The binder covered a largely helical surface of FlaF, a flagellar biosynthesis regulator from Hyphomicrobiales. On this surface, aliphatic and aromatic side chains lay among small polar residues and scattered charges. The binder was a 70-residue miniprotein with four helices.

Target sequence: MYKLSYAEIMEGDLREARAREQIAIDHGIELMKRAEAEGGSSPQMSEALQYVQRLWVFFIENLTDPDNELAAPVKGDLISIGLWAIAEADRILADPSTGFAALIDVNKAIRDGLA

Starting binder sequence: MRKEKLLNSIIDIFDETGFYDRANRFMKDRFGDYYDEDFKYDEDSLEDFVDKIMDIIDNEDYLEDLFLNQ

Structure prediction before any mutation:
Amino acid sequence: MYKLSYAEIMEGDLREARAREQIAIDHGIELMKRAEAEGGSSPQMSEALQYVQRLWVFFIENLTDPDNELAAPVKGDLISIGLWAIAEADRILADPSTGFAALIDVNKAIRDGLA
Amino acid sequence: MRKEKLLNSIIDIFDETGFYDRANRFMKDRFGDYYDEDFKYDEDSLEDFVDKIMDIIDNEDYLEDLFLNQ
């Protein structure tokens, strides 16, 4: 899988940027579903949850960028979701019995809203 | 400072959108089955969230990992 720096993403087409966001969210969902199915092995669970945390940090930094032209209420709603997602991932890492269901469902809702 | 810029940007956005009550209502309305009733966004809790974000960012190469791992 090929990674691009933040500067390279900002140079890309907006349609391509939105598609990349959807792919990134789908990857996070896939990682979480695999960790859930494999009985919550510590390395796979940690990989999935750290990926999801990093994903939402990236989104929040993008949403707070002055050049981001999304409407302020949309930014606030997405930042609220992202802050919750980062905290939920921490809860699962601290207590795996929490499970992935909430985090998966929230990320699916956002992914579907981007489509 | 990067932390202060991020925190102030989030506070400004929350203030412009009718602030913390909107965020808390939105999360309850949309995700209520998963949303902890004691969870709330206020100025103190936002600083705690931003501190967590800064800890994640200090893991040096995360942005490149996200985009190179497509």
């Amino acid at each position: 899988m090929y990674k691009l720096s933040y500067a390279e993403i900002m140079e890309g087409d907006l349609r391509e940027a939105r598609a990349r966001e959807q792919i990134a969210i789908d990857h996070g969902i896939e990682l979480m579903k695999r960790a859930e199915a494999e009985g919550g092995s510590s390395p796979q669970m940690s990989e999935a949850l750290q990926y999801v945390q990093r994903l939402w940090v990236f989104f929040i930094e993008n949403l707070t960028d002055p050049d981001n032209e999304l409407a302020a209420p949309v930014k606030g709603d997405l930042i609220s979701i992202g802050l919750w997602a980062i905290a939920e991932a921490d809860r699962i890492l601290a207590d795996p019995s929490t499970g992935f269901a909430a985090l998966i469902d929230v990320n699916k809702a956002i992914r579907d809203g981007l489509a | 400072m990067r932390k202060e810029k991020l925190l102030n940007s989030i506070i400004d956005i929350f203030d412009e959108t009718g602030f913390y009550d909107r965020a808390n209502r939105f999360m309850k309305d949309r995700f209520g089955d998963y949303y902890d009733e004691d969870f709330k966004y206020d100025e103190d809790s936002l600083e705690d969230f931003v501190d967590k974000i800064m800890d994640i960012i200090d893991n040096e190469d995360y942005l490149e990992d996200l985009f190179l791992n497509q």

All structures and binding outcomes described here were computed predictions, not measurements.

In the starting model, binder helix 1 lay against target T64 and the stretch from A72 to I79, while helix 2 covered target D77, S80, I81 and W84. The following loop reached target L83, A102 and D105, helix 3 crossed target V57 and I86, and helix 4 met target R54 and F58. This design was the first running best.

## Round 1: R22→Y, D65→S, L68→Q

Predicted binding of the R22→Y, D65→S, L68→Q variant was on a par with the running best. In helices 2 and 4, binder R22 and D65 had formed salt bridges with target D77 and R54, respectively. Their replacements hydrogen-bonded to the same partners, which may have compensated. Binder Q68 gave up the leucine's contact with target K3. The starting design was retained.

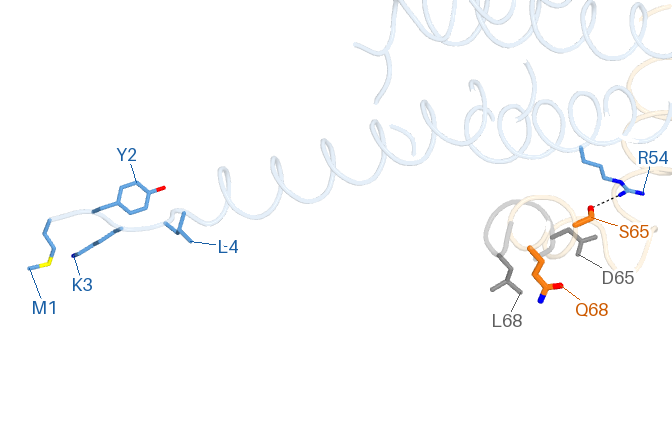
D65→S and L68→Q are shown near target K3, L4 and R54, with old side chains gray, new ones orange and target residues blue. Here and below, any dashes link polar atoms that lie close in one sampled model; a bond that most other predictions lack is treated as absent in the text.

## Round 2: I10→Q, F14→H, L68→Y

Carrying I10→Q, F14→H and L68→Y, the binder was predicted to be far weaker than the running best. Binder I10 and F14 had both rested on target I79, and the variant could not be placed reliably. Making this face of helix 1 more polar was a plausible cause, though the three effects could not be separated. None of the substitutions was kept.

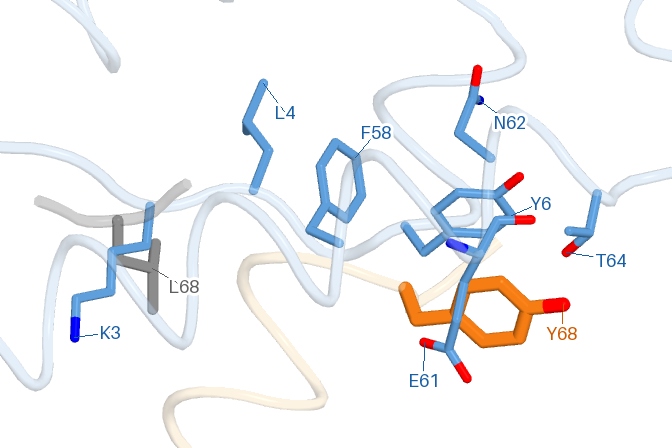
L68→Y is shown near target K3, F58 and E61, with the variant laid onto the earlier design's pose.

## Round 3: F31→L

In simulations of the complex, the F31→L variant was predicted to bind more favorably than the running best. The phenylalanine in binder helix 2 had touched target I81 and V106, whereas leucine lay against target W84. Binder Y34 also gained contact with target A101, and binder E60 formed a salt bridge with target R54. The smaller side chain may have let helix 2 and the adjoining loop settle more comfortably. F31→L was carried forward.

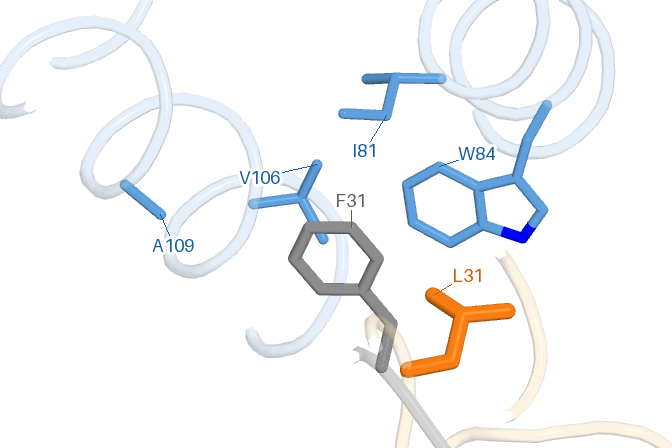
F31→L is shown with target I81, W84, V106 and A109.

## Round 4: I10→N

In the I10→N variant, the binder's modelled hold on the target was weaker. Isoleucine in helix 1 had sat against target I79, but asparagine only grazed target I60, T64 and I79. A polar amide was probably a poor replacement for hydrocarbon beside two isoleucines, which offered it no side-chain hydrogen bonds. The binder kept I10.

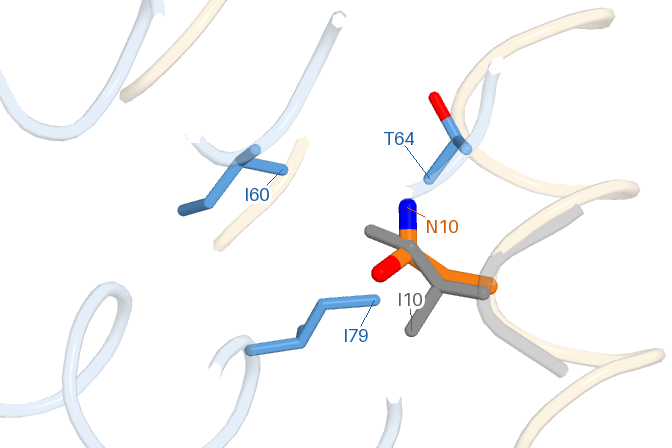
I10→N is shown with target I60, T64 and I79.

## Round 5: R30→K

For the R30→K variant, computed binding matched the running best. Both side chains reached from helix 2 to target I81, suggesting that either hydrocarbon stem could supply the contact. Binder Y62 lost its contacts with target V57, F58 and E61 at no evident cost. The substitution was not adopted.

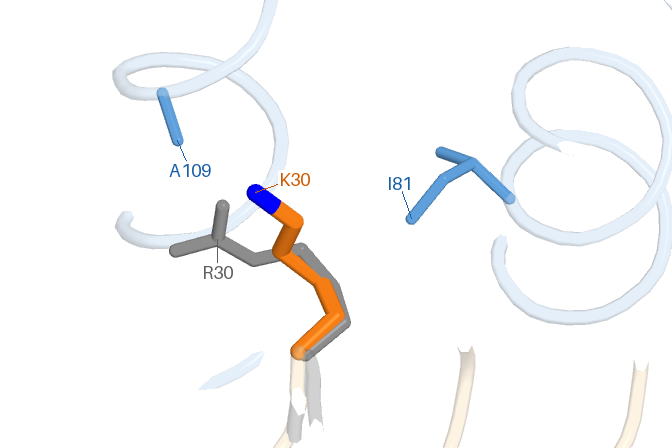
R30→K is shown with target I81 and A109.

## Round 6: Y41→L

With Y41→L, the binder was expected to bind about as well as the running best. The loop tyrosine had contacted target S80 and L83 and hydrogen-bonded to the target backbone at S80 and W84. Leucine kept only the L83 contact. Those hydrogen bonds may have added little overall, since forming them meant giving up bonds to water. The binder retained Y41.

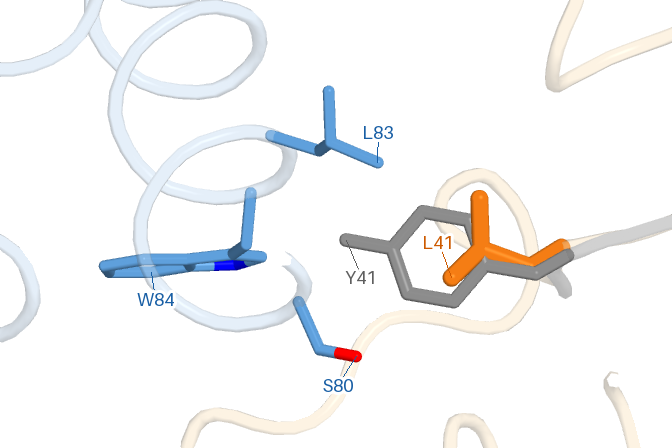
Y41→L is shown with target S80, L83 and W84.

## Round 7: I13→N, F49→V, K52→N, N69→R

In simulation, the variant combining I13→N, F49→V, K52→N and N69→R was predicted to bind far less favorably than the running best. Binder I13 had nestled among target T64, K75 and I79. In helix 3, binder F49 had covered target L83 and A87, and binder K52 had paired with target D90. Binder N69 had scarcely reached the target.

No dependable bound arrangement emerged. Reduced hydrophobic packing on two helices could have been responsible, but no single cause was isolated, and the set was discarded.

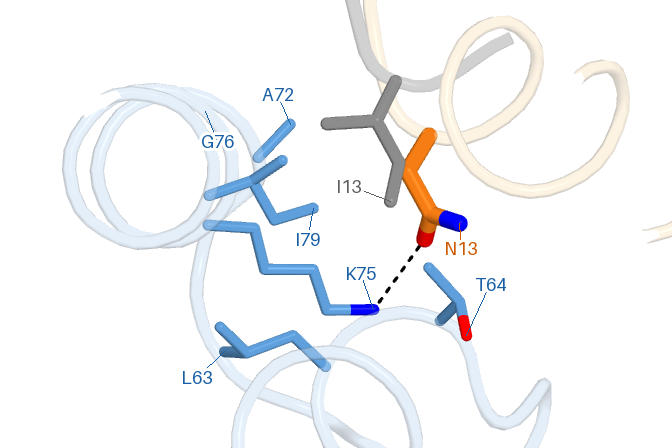
I13→N is shown with target T64, K75 and I79.

## Round 8: R22→L, F26→H, L31→E, Y34→R

With R22→L, F26→H, L31→E and Y34→R, the predicted hold on the target was essentially unchanged. Binder position 22 lost its salt bridge to target D77, which binder H26 only brushed, and position 34 left target A101, A102 and D105. In exchange, binder E31 hydrogen-bonded to target W84 and paired with target R91, while binder R34 paired with target E88.

The new salt bridges may have offset the losses, although each new charge also lay near a like charge on the target. The running best stood.

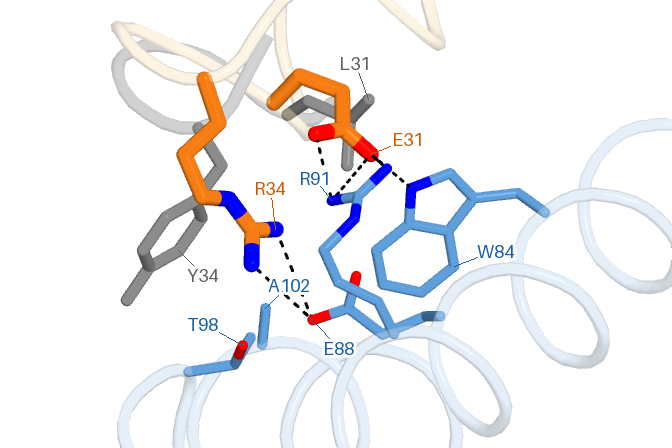
Y34→R and L31→E are shown with target W84, E88 and R91, with the old binder laid onto the new pose.

## Round 9: M27→F

Binding computed for the M27→F variant showed a loss relative to the running best. Both side chains in helix 2 touched target S80, I81 and W84, so the local contacts did not explain the result. A rigid ring may have fitted less easily than flexible methionine, which was retained.

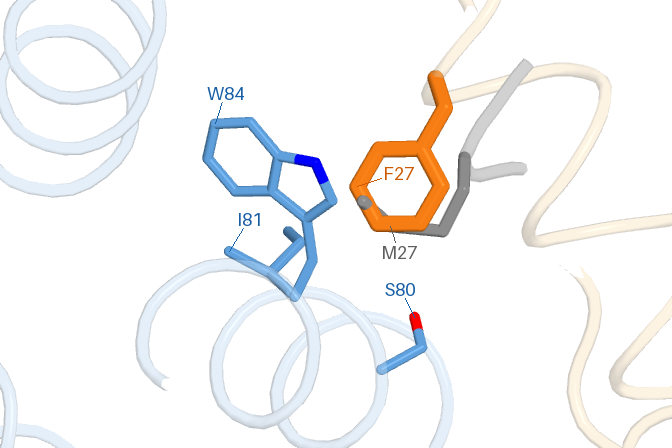
M27→F is shown with target S80, I81 and W84.

## Round 10: E16→I, R30→I, L31→I, Y34→N

Carrying E16→I, R30→I, L31→I and Y34→N, the binder was predicted to be weaker than the running best. Binder position 16 lost target A72, position 30 moved from target I81 to V106, and position 31 stayed on target W84. In the loop, binder N34 merely skimmed target A102, lacking the tyrosine's broad packing and hydrogen bond to target D105. That loss may have contributed, but it was not tested alone. All four substitutions were dropped.

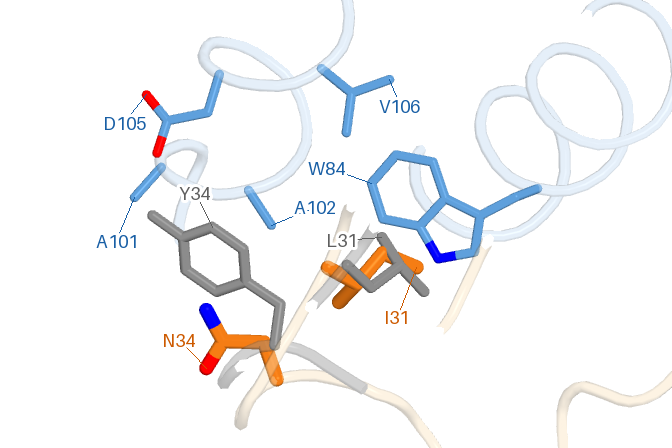
Y34→N and L31→I are shown with target W84, A101, A102 and D105.

## Round 11: F19→S

In the simulated complex, the F19→S variant was predicted to bind more favorably than the running best. Neither residue, in the loop between helices 1 and 2, made a lasting contact with the target, and binder Y62 lost its contacts with target V57, F58 and E61. The interface therefore did not explain the gain. A small polar residue may simply have suited the loop. F19→S joined F31→L in the running best.

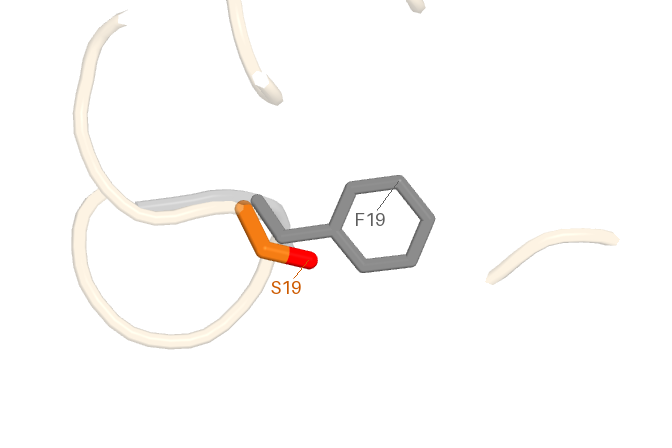
F19→S is shown with no target residue close enough to be drawn.

## Round 12: S9→Q, Y34→M, I56→D

In the S9→Q, Y34→M, I56→D variant, the modelled hold was far weaker. Binder S9 had touched target T64, binder Y34 had hydrogen-bonded to target D105, and binder I56 had lain against target Q53, R54 and V57. The variant's position on the target was too uncertain to assign new contacts. Placing a carboxylate on the packing face of helix 3 may have been costly, as may losing the loop tyrosine. The set was rejected.

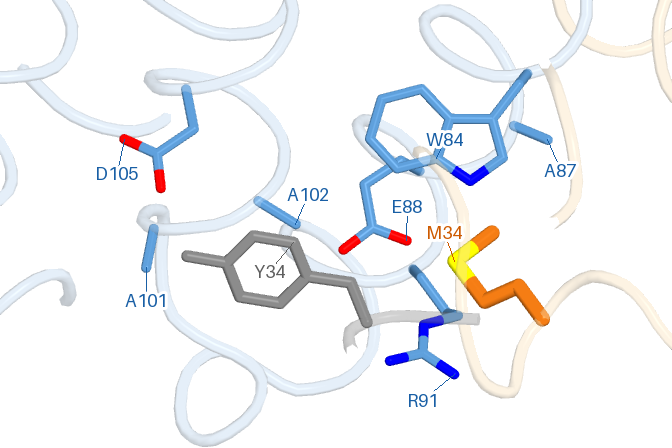
Y34→M is shown near target W84, A101, A102 and D105, with the variant laid onto the earlier design's pose.

## Round 13: F14→Y, F49→Y, I57→L, L66→E

For F14→Y, F49→Y, I57→L and L66→E together, the predicted result was a gain in binding over the running best. Binder Y14 stayed against target G76 and added a hydrogen bond to target S80. In helix 3, binder Y49 kept target L83 but lost A87, and binder L57 touched target E61 as well as V57. In helix 4, binder E66 formed a salt bridge with target R54, where leucine had contacted target Y51.

Either new polar interaction could have helped, though neither could be credited alone. All four substitutions were carried forward.

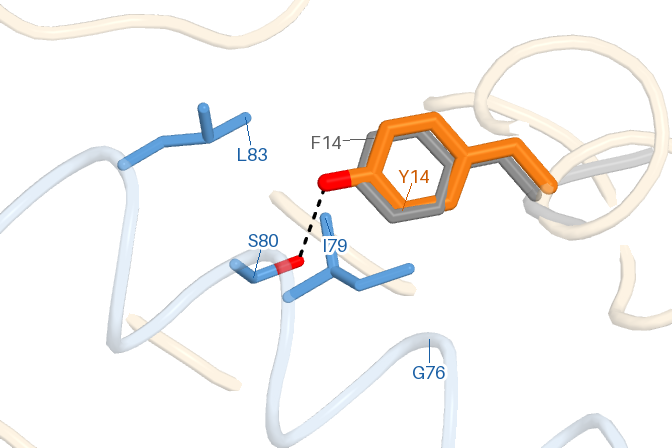
F14→Y is shown with target G76, I79, S80 and L83.

## Round 14: Y14→L

With Y14→L alone, the binder was expected to be far weaker than the running best. Leucine still reached target G76 from helix 1 but could not hydrogen-bond to target S80. Because glycine leaves the helix backbone exposed, a flat ring with a terminal hydroxyl probably suited this site better than a branched aliphatic group. The binder kept Y14.

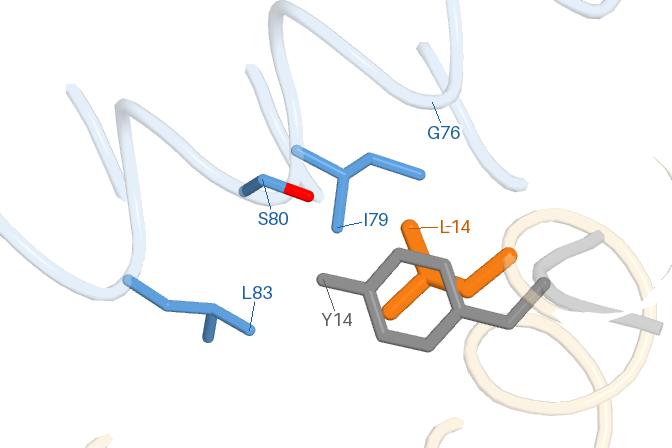
Y14→L is shown with target G76, I79, S80 and L83.

## Round 15: A23→P, K52→D, L63→S

Simulations of the A23→P, K52→D, L63→S variant predicted more favorable binding than for the running best. In helix 2, binder P23 only grazed target S80, as alanine had. Binder D52 replaced a salt bridge to target D90 with a nearby like charge, and binder S63 gave up the leucine's contacts with target R54, V57 and F58.

These local changes did not explain the gain. Binder I56 and Y62 both gained contact with target R54, and the tyrosine also with target V57, so the region may have repacked. All three substitutions were carried forward, their separate effects unknown.

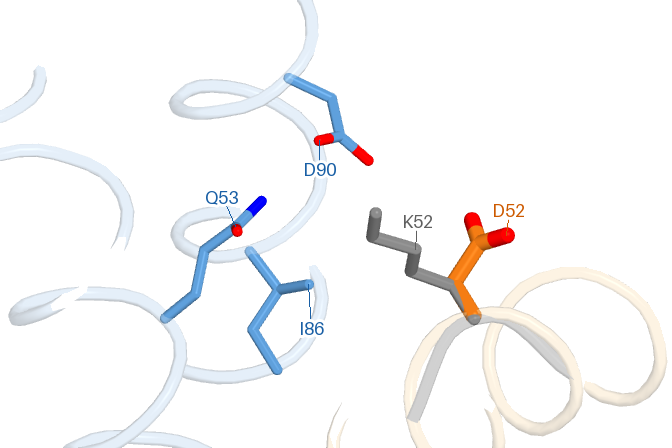
K52→D is shown with target Q53, I86 and D90.

## Round 16: Y14→F, T17→A, F26→L, E64→L

With Y14→F, T17→A, F26→L and E64→L, the computed hold on the target was far weaker. Binder F14 touched target G76 and I79 but lacked the hydrogen bond to target S80, and binder A17 kept target A72 while losing P73. Binder L26 and L64 retained their predecessors' packing partners. Elsewhere, binder D36 lost a salt bridge to target R91. The result was consistent with a role for the tyrosine hydroxyl, without isolating it. None of the substitutions was kept.

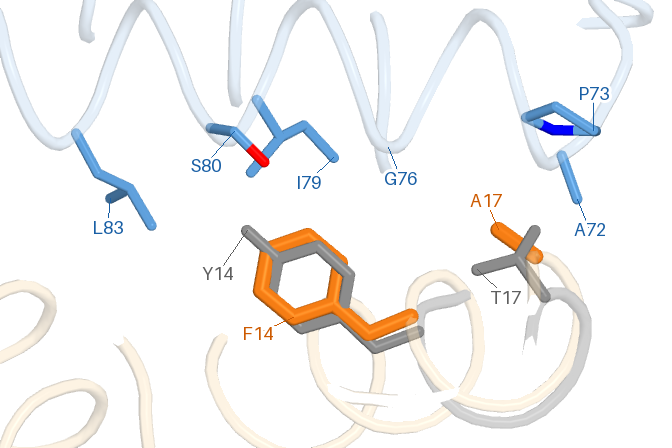
Y14→F and T17→A are shown with target A72, P73, G76 and S80.

## Round 17: L31→F

Predicted binding of the L31→F variant showed a large loss relative to the running best. Phenylalanine returned to target I81 and V106 in place of W84, and binder Y34 lost target A101. This reversed the local changes of round 3 and supported a preference for leucine over phenylalanine in a second sequence background. The binder kept L31.

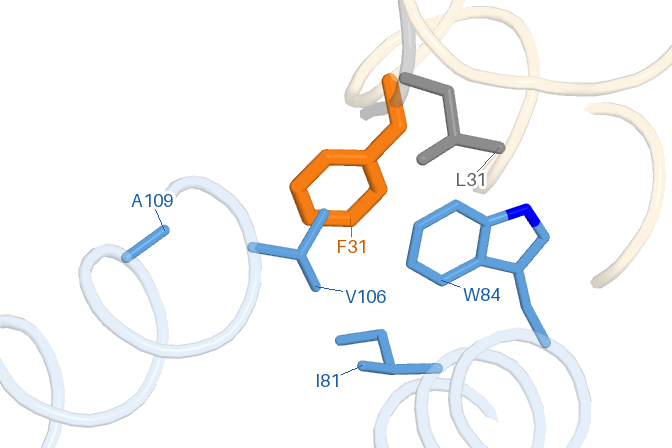
L31→F is shown with target I81, W84, V106 and A109.

## Round 18: Y62→D

Carrying Y62→D, the binder was predicted to be far weaker than the running best. The tyrosine, in the loop before helix 4, had rested on target R54 and V57, whereas aspartate made no persistent contact. Binder I56, E64 and E66 also lost packing against target R54, F58 and Y51, respectively.

Since contacts made by this tyrosine had lapsed harmlessly in rounds 5 and 11, the loss of its packing alone seemed an insufficient explanation. Another negative charge may have disturbed this already acidic binder segment. The substitution was rejected.

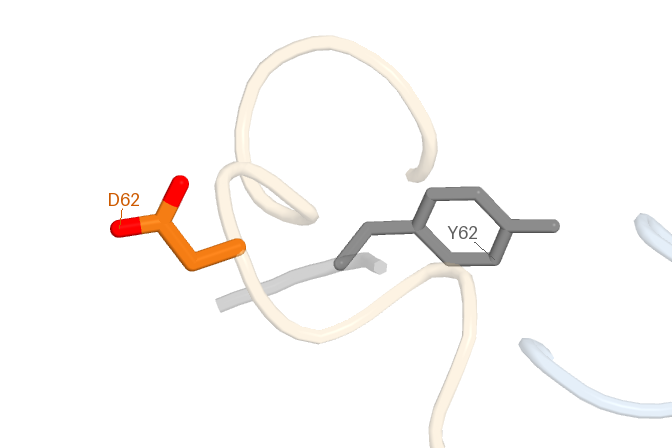
Y62→D is shown with the old binder laid onto the new pose and no target residue close enough to be drawn.

## The resulting design

The best design overall came from round 15 and was predicted to bind far better than the start, with a confidently modelled interface. It carried F14→Y, F19→S, A23→P, F31→L, F49→Y, K52→D, I57→L, L63→S and L66→E.

Final binder sequence: MRKEKLLNSIIDIYDETGSYDRPNRFMKDRLGDYYDEDFKYDEDSLEDYVDDIMDILDNEDYSEDEFLNQ

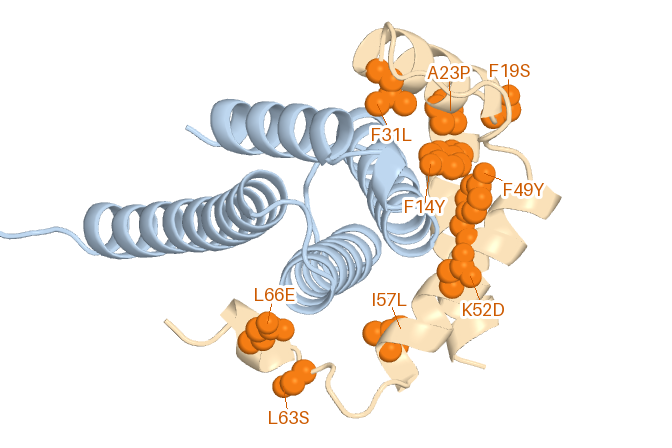
The whole final complex is shown with the target pale blue, the binder pale orange and side chains that differ from the start as orange spheres.

Against FlaF, the predictions favored closely fitted hydrophobic side chains with selected polar partners. Single substitutions gave the clearest support to binder I10 on target I79, binder Y14 over target G76 and hydrogen-bonded to target S80, and binder M27 and L31 around target W84. In the binder's loops, they favored tyrosine over aspartate at position 62 and serine over phenylalanine at position 19.

Combined substitutions gave more tentative support to isoleucines at binder positions 13 and 56, an aromatic residue at 49, a glutamate at 66 facing target R54, and a tyrosine at 34 facing target D105. Charged residues at binder positions 31 and 34 were nevertheless tolerated together when both found salt-bridge partners, and positions 22, 30 and 41 also allowed some change.

The predictions disfavored polar residues at binder position 10, phenylalanine at 27 or 31, leucine at 14 and aspartate at 62. They also argued against combinations that put polar groups in place of the packed isoleucines of helices 1 and 3.